# Mutations in a minibinder against a Natrialbaceae PIN domain-containing protein

The target is a PIN domain-containing protein from Natrialbaceae.

Target sequence: MVLLDSTFLIDLFDEDDDAIAALETFDWRDASVSLITVTEVRRGLPEEKIEEFDSILREVGVVQYTIDEGHCALQEHKRLTEDKKSVDNLDLMVAATAIVADEPILTREPETYEPTQAQTQSY

Starting binder sequence: SLAREFARRLEEAAGDPERSSAVRDEALAVGDRRLAEDRRSGIEFLATILENLPPEPEDAKVRYRITLRLMRQRPAVAGDPDLARTIERALDSR

Predicted complex (target, then binder):
Amino acid sequence: MVLLDSTFLIDLFDEDDDAIAALETFDWRDASVSLITVTEVRRGLPEEKIEEFDSILREVGVVQYTIDEGHCALQEHKRLTEDKKSVDNLDLMVAATAIVADEPILTREPETYEPTQAQTQSY
Amino acid sequence: SLAREFARRLEEAAGDPERSSAVRDEALAVGDRRLAEDRRSGIEFLATILENLPPEPEDAKVRYRITLRLMRQRPAVAGDPDLARTIERALDSR
């Protein structure tokens, strides 16, 4: 099971060869995506592309952002602040989602989450 | 039909990356040309291939690329119920 982030979804939508090849490593129907990520990607798309994107995600499990994820994000923020590190707020929320779900993040940019406790896989 | 022939060739090429890649590229090229020339023909061609592909892991890439092409046709066929059903039936067969 993997949590797909925005970099992977954008690359998959654009038929990036590395993203396509990654489909051999997991079943698309068993993958998940954070609601934060869905919102982030949709915000960046023109209206006609949003419908195509939503259709692609029809089979992927959308993970909600609940109190549990919020608590996890707060604990991660505190740890990072004590270490004088920072992660963009949306990336921190995605990391918290992955930690709560106990799933690695499939991402082109694993360095984005490196300061957090989230596990990552690159493609 | 030509679509069934491509599905058979993809099945026969399983386990041979070079043959599988060549057949896949040809099938997608034919599908893309048909979509450009006659949307119904392209949709029926790609849907037939998708419905006749076995659920093998090595076909995951061609399955996704066909899936994406069919999904991208949904807005254009919203006013054609038979063609929309052809798309959805093929997508459900995955």

All structures here are computer models, and every effect on binding is a prediction drawn from them rather than a measurement.

## Charged side chains on and around helix 4

The mutant R39Q+K61R+R65N+R94N comes out behind the starting design, the initial template, in the prediction. In the template, binder Lys61 and Arg65 on helix 4 both rest on target Ile20. Lys61 also forms a salt bridge with target Glu24, and Arg65 pairs with target Glu15 and Asp17. Binder Arg94, in the terminal loop, pairs with target Glu59, while Arg39 has no stable contact. The mutant cannot be placed reliably on the target. Losing positive charge opposite an acidic surface may contribute, but no one mutation can be singled out.

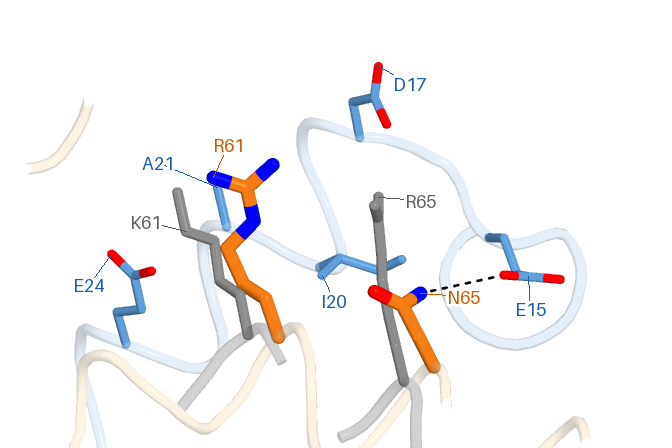
K61R and R65N near target Glu15, Asp17, Ile20, Ala21 and Glu24, with old side chains in gray, new ones in orange and target residues in blue. Dashes in these pictures mark polar contacts in a single prediction; the text counts only contacts that most of the models share.

Y64E+R65N+R69H+R94E also falls behind in the prediction. Binder Tyr64 lies against target Leu12, Ile20 and Leu23 and hydrogen-bonds to the Leu12 backbone, while binder Arg69 forms a salt bridge with target Glu15. The mutant has no dependable pose. It offers a carboxylate to a hydrophobic patch and removes arginines that pair with acids, and either could be costly.

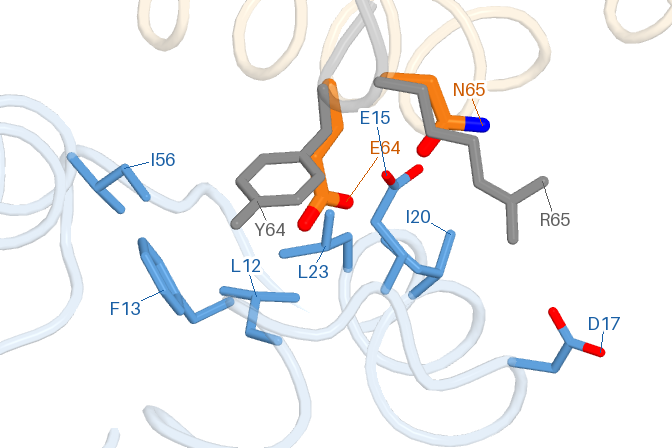
Y64E and R65N laid onto the template's pose, near target Leu12, Glu15, Asp17, Ile20 and Leu23.

With R72K alone, the design comes out ahead in the prediction. Binder Arg72 forms salt bridges with target Glu15 and Glu52 and a hydrogen bond to the backbone of target Phe13. Lys72 gives these up and instead lies against Phe13 and Glu52. Nearby, binder Met71 gains contact with target Trp28 and Glu59, and binder Arg74 hydrogen-bonds to the backbone of target Ser55. The slimmer lysine may let this stretch of helix settle more favorably while keeping its charge. This mutant becomes the template.

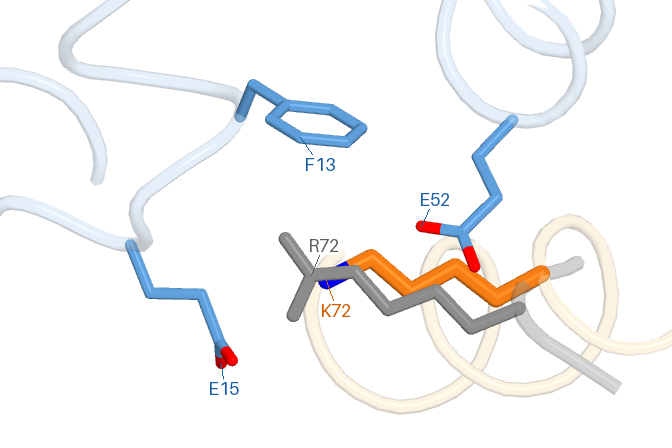
R72K beside target Phe13, Glu15 and Glu52.

The prediction puts K61Y+I66L+Q73Y+R94N behind the new template. Binder Ile66 and Gln73 have no lasting contact with the target, and Arg94 now sits near the like-charged target Arg29. Lys61 is the most engaged of the mutated residues, and tyrosine cannot replace its salt bridge to target Glu24. That loss is a possible cause, although the mutant's placement is too uncertain to tell.

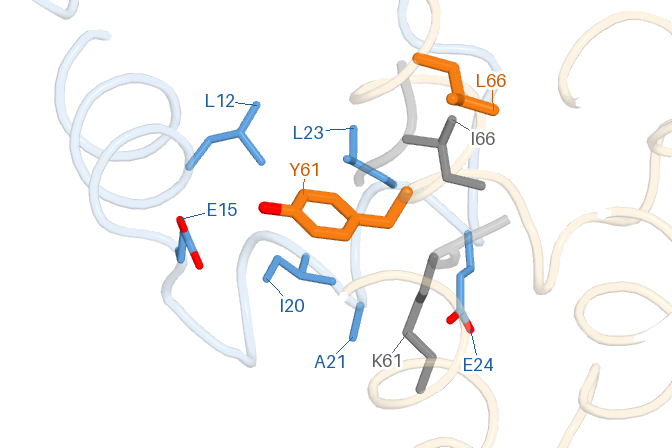
K61Y and I66L, with target Leu12, Glu15, Ile20, Ala21, Leu23 and Glu24.

## Nonpolar contacts along helix 4

P75A comes out far behind in the prediction. Binder Pro75 leans on target Glu51, and with alanine there the model finds no convincing arrangement of the complex. So modest a contact does not explain so large a drop. Proline also restricts the backbone, so a change in local helix geometry may be involved.

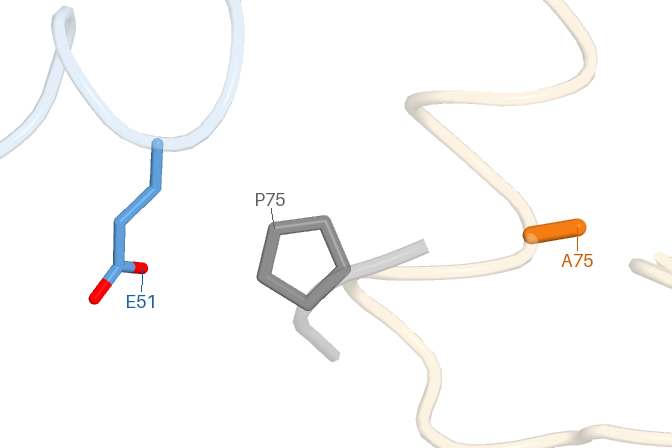
P75A laid onto the template's pose, beside target Glu51.

Y64W+R65E+P75R+R94S likewise trails by a wide margin in the prediction. Tryptophan enlarges the binder ring that covers target Leu12, Ile20 and Leu23. Glu65 reverses the charge facing target Glu15 and Asp17, and Arg75 replaces a compact proline with a long, charged side chain. Crowding and repulsion are both plausible, but no reliable pose is available to separate them.

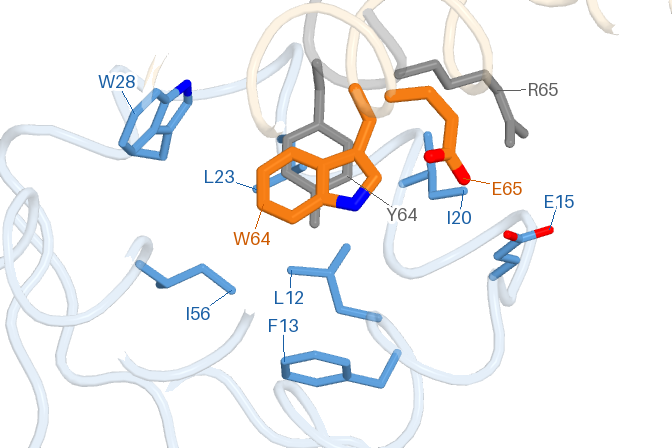
Y64W and R65E, with target residues including Leu12, Glu15, Ile20 and Leu23.

For the single mutation Y64I, the prediction is far behind the template. Binder Tyr64 spreads its flat ring over target Leu12, Ile20 and Leu23, whereas the isoleucine mutant has no well-defined position on the target. Isoleucine is hydrophobic, but it is shorter and branches close to the backbone. The patch therefore appears to need a particular shape as well as nonpolar surface.

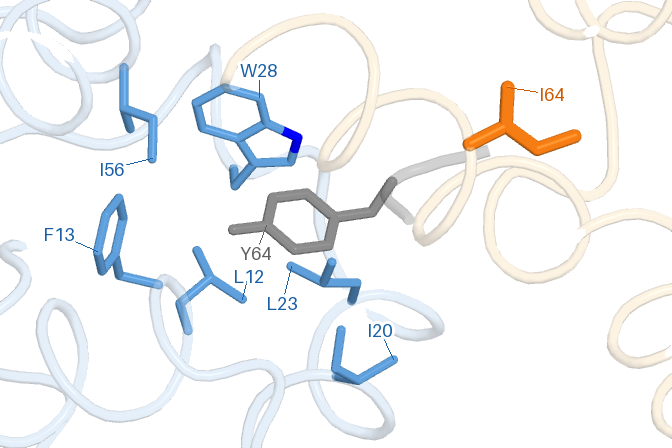
Y64I laid onto the template's pose, with target residues including Leu12, Ile20 and Leu23.

K61R+Y64L ends up far behind in the prediction too. Arginine keeps the charge that binder Lys61 presents to target Glu24, while leucine removes the ring from the neighboring hydrophobic patch. The complex is again unresolved. The result agrees with that of Y64I, although K61R may share responsibility.

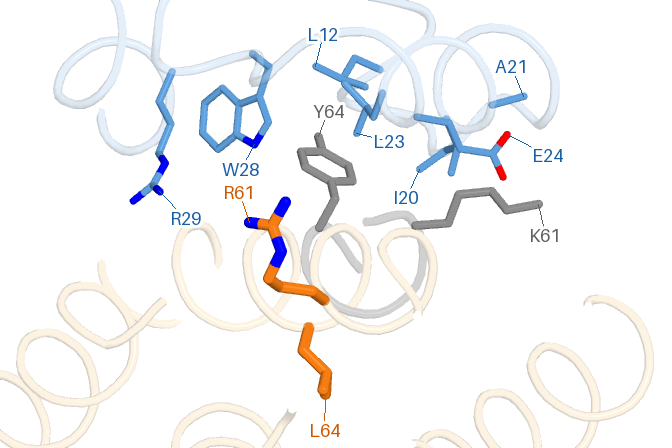
K61R and Y64L laid onto the template's pose, with target residues including Leu12, Ile20, Leu23 and Glu24.

M71N leaves the design far behind in the prediction. Binder Met71 reaches across target Trp28, Ile56 and Glu59, and the asparagine mutant yields no trustworthy pose. A short, polar amide is probably a poor partner for the tryptophan and isoleucine, since it covers less of them and is costly to remove from water.

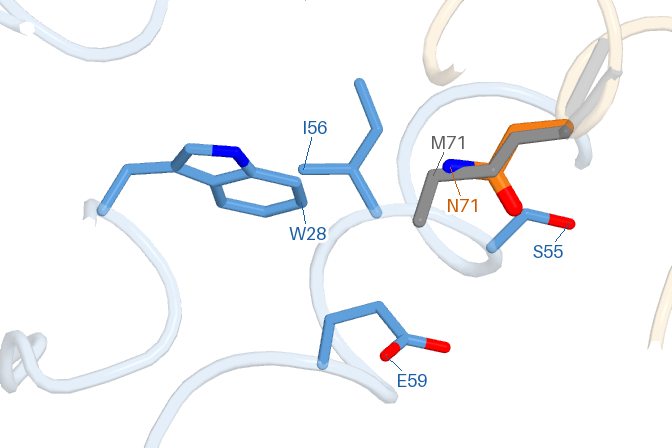
M71N laid onto the template's pose, near target Trp28, Ser55, Ile56 and Glu59.

Y64N+Q73Y+R74S+R94N comes out well behind in the prediction, by a large margin. Besides removing the ring at binder position 64, it shortens binder Arg74. That arginine hydrogen-bonds to the backbone of target Ser55 and pairs with target Glu59, despite lying against the like-charged target Arg58. Serine cannot form such a salt bridge. The mutant's pose is uncertain, and the loss cannot be divided among its mutations.

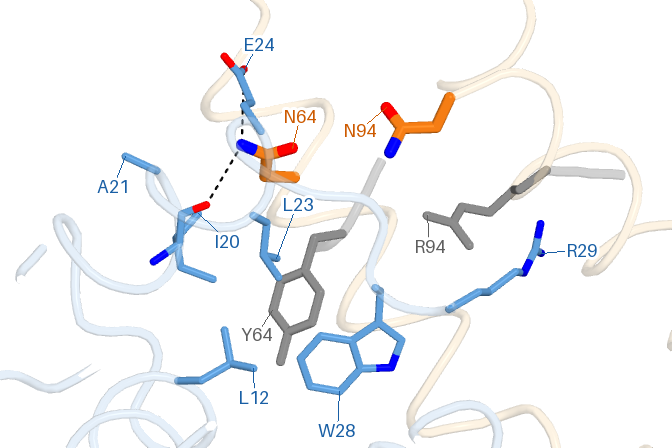
Y64N and R94N, with target residues including Leu12, Ile20, Leu23, Trp28 and Arg29.

With L68Y, the design drops far behind in the prediction. Binder Leu68 sits in the middle of the contact face, touching target Glu15 and Ile56. No credible complex emerges with tyrosine in its place. The longer, rigid side chain may be too large for this central position and could hold the helix away from the target.

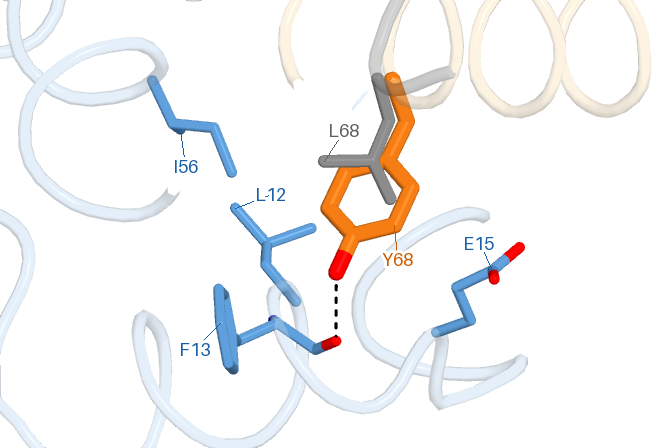
L68Y among target Leu12, Phe13, Glu15 and Ile56.

Y64H+M71F comes out ahead in the prediction. Binder His64 keeps the tyrosine's contacts with target Ile20 and Leu23 but no longer reaches Leu12. Binder Phe71 covers target Trp28, Ile56 and Glu59, as methionine did, and adds a backbone hydrogen bond to target Ser55. Histidine preserves a flat ring, and phenylalanine offers a broad nonpolar face to the tryptophan. Neither is tested alone, so the gain belongs to the pair, and both are carried into the template.

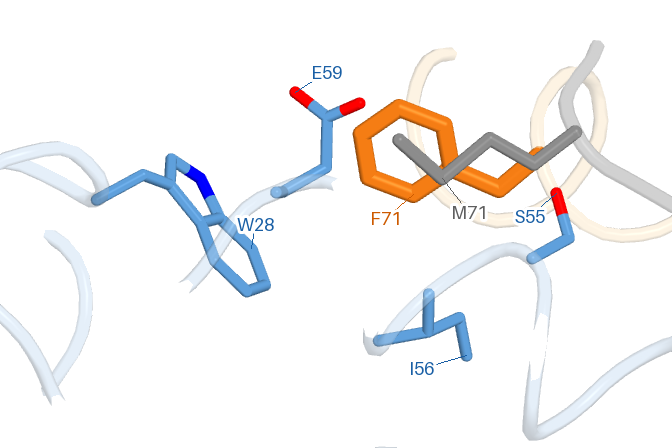
M71F against target Trp28, Ser55, Ile56 and Glu59.

## The edges of the contact face

On this template, P75I comes out behind in the prediction. Binder Ile75 touches target Glu51, just as proline does, and the larger side chain finds no new partner. The contacts do not account for the decline.

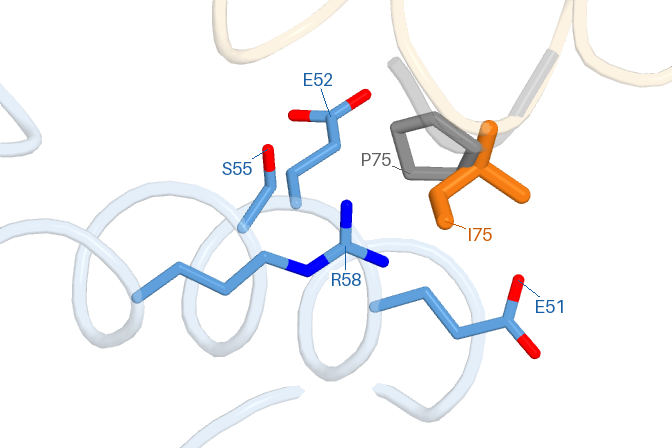
P75I near target Glu51, Glu52, Ser55 and Arg58.

The prediction places K61V+L68Q far behind. In the template, binder Lys61 now rests on target Ile20 and Ala21, and binder Leu68 on target Leu12. Valine shortens the first side chain and removes its charge, while glutamine brings a polar group to a hydrophobic contact. Either could explain why the mutant lacks a settled pose.

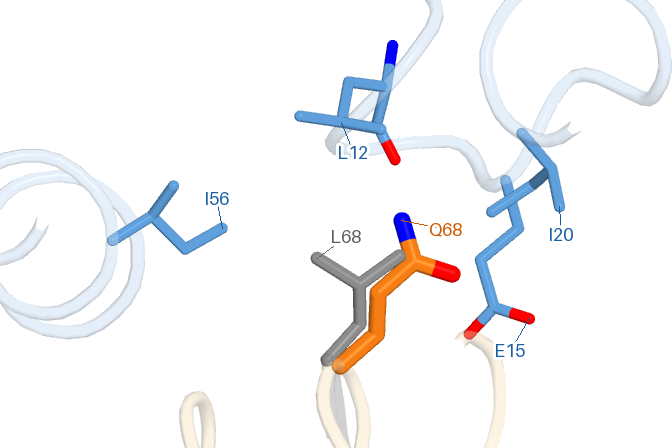
L68Q laid onto the template's pose, near target Leu12, Glu15, Ile20 and Ile56.

R65Q+P75I+L91A+D92A moves ahead in the prediction. Binder Gln65 gives up the arginine's salt bridges to target Glu15 and Asp17, but it hydrogen-bonds to Glu15 and stays against Ile20. Binder Lys61 leaves target Ile20 and Ala21 and takes over the pairing with Asp17. At the other end of the face, binder Ile75 now touches target Glu51, Asp54, Ser55 and Arg58. The backbones of binder Ile75 and Lys72 hydrogen-bond to Ser55, replacing the bond from Phe71, and Lys72 also reaches target Ile56. Binder positions 91 and 92, on helix 5, have no persistent target contact before or after.

Because P75I alone is unfavorable, its broader contact here seems to depend on the accompanying mutations, perhaps through a shift of helix 4. The whole set is kept as the new template.

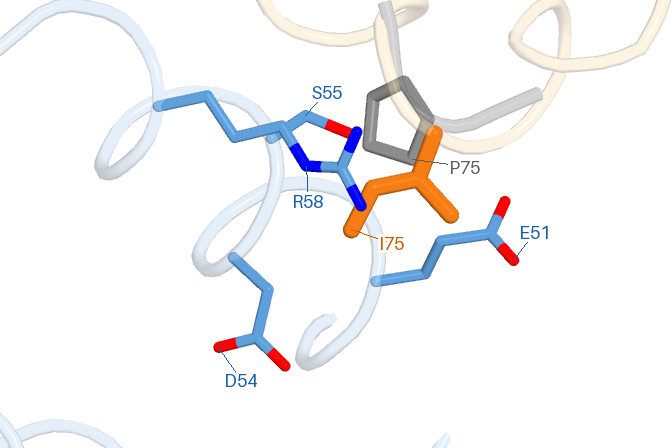
P75I with the old binder laid onto the new pose, beside target Glu51, Asp54, Ser55 and Arg58.

## A binder loop and the face of helix 4

E56V comes out far behind in the prediction. Binder position 56 lies in a loop, and neither glutamate nor valine makes a stable target contact there. Further along the chain, however, binder Arg74 stops resting against target Ser55, and binder Ile75 loses target Arg58. The valine may alter the loop leading into helix 4, but the contacts do not explain the size of the effect.

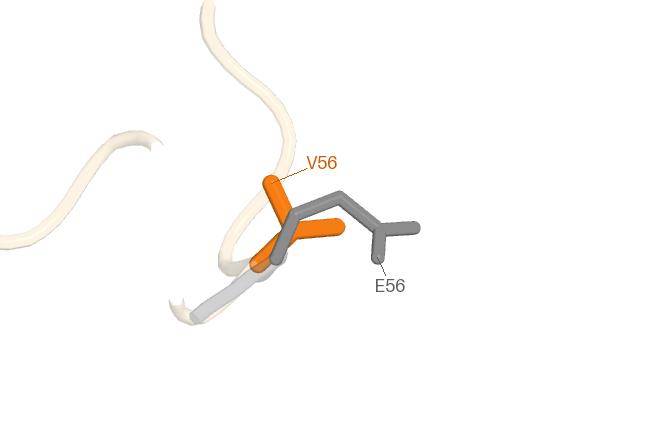
E56V in the binder, with no target residue close enough to be drawn.

For Q65I+L68M+A76S+R94Q, the design lands far behind in the prediction. Binder Ile65 stays on target Ile20 but cannot make glutamine's hydrogen bond to Glu15. Binder Met68 retains leucine's contacts with target Leu12, Trp28 and Ile56. Binder Ser76 only grazes target Glu51, as alanine does, and Gln94 loses a marginal contact with target Trp28.

Elsewhere, binder Thr67 gains contact with Trp28, and binder Lys72 pairs with Glu15. In exchange, the Lys72 backbone bond and the Ile75 side-chain contact to target Ser55 disappear, and binder Arg74 no longer lies against target Glu59. A looser fit around Ser55 may outweigh the gains, though no single mutation can be blamed.

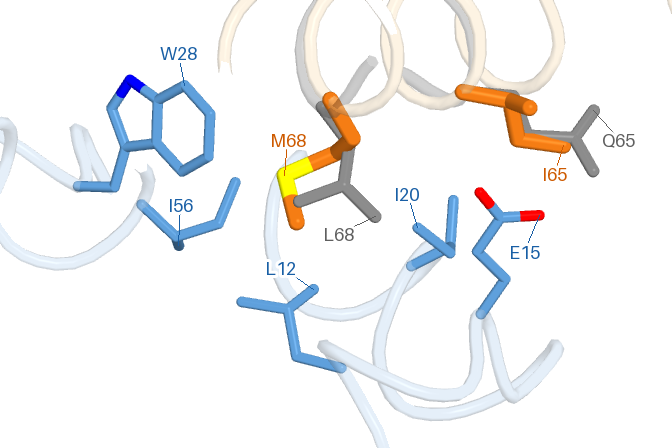
Q65I and L68M, with target Leu12, Glu15, Ile20, Trp28 and Ile56.

## The complete interface

The best design is the template carrying Y64H+R65Q+M71F+R72K+P75I+L91A+D92A. It comes out far ahead of the starting design in the prediction, and its interface is modelled with confidence.

Final binder sequence: SLAREFARRLEEAAGDPERSSAVRDEALAVGDRRLAEDRRSGIEFLATILENLPPEPEDAKVRHQITLRLFKQRIAVAGDPDLARTIERAAASR

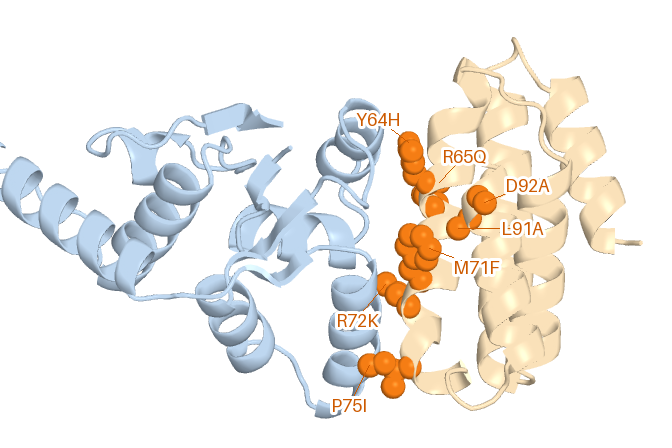
The final complex, with the target in pale blue, the binder in pale orange and side chains that differ from the start as orange spheres.

## What the target wants from a binder

The predictions favor a helix that lays nonpolar side chains across the target's hydrophobic patch and meets the surrounding acids with basic or hydrogen-bonding groups. At the center, binder Leu68 fits against target Leu12, Trp28 and Ile56, and position 71 suits a large hydrophobic residue, here phenylalanine, against Trp28. Position 64 favors a modest flat ring, tyrosine or histidine. In the final model, His64 touches target Leu23 and hydrogen-bonds to Glu24.

Around this core, binder Lys61, Arg69 and Arg74 pair with target Asp17, Glu15 and Glu59, respectively, and Gln65 hydrogen-bonds to Glu15. Lysine is preferred to arginine at binder position 72, beside target Phe13 and Glu52, so more salt bridges do not always mean better predicted binding. Binder Ile75 covers the target helix around Ser55, but is favored only with its accompanying mutations.

Tested singly, the substitutions to avoid in the binder are isoleucine at 64, tyrosine at 68, asparagine at 71, alanine at 75 and valine at 56. Combined mutants also caution, less directly, against acidic side chains at 64 and 65. The loop result shows that predicted binding can depend on residues with no stable target contact at all.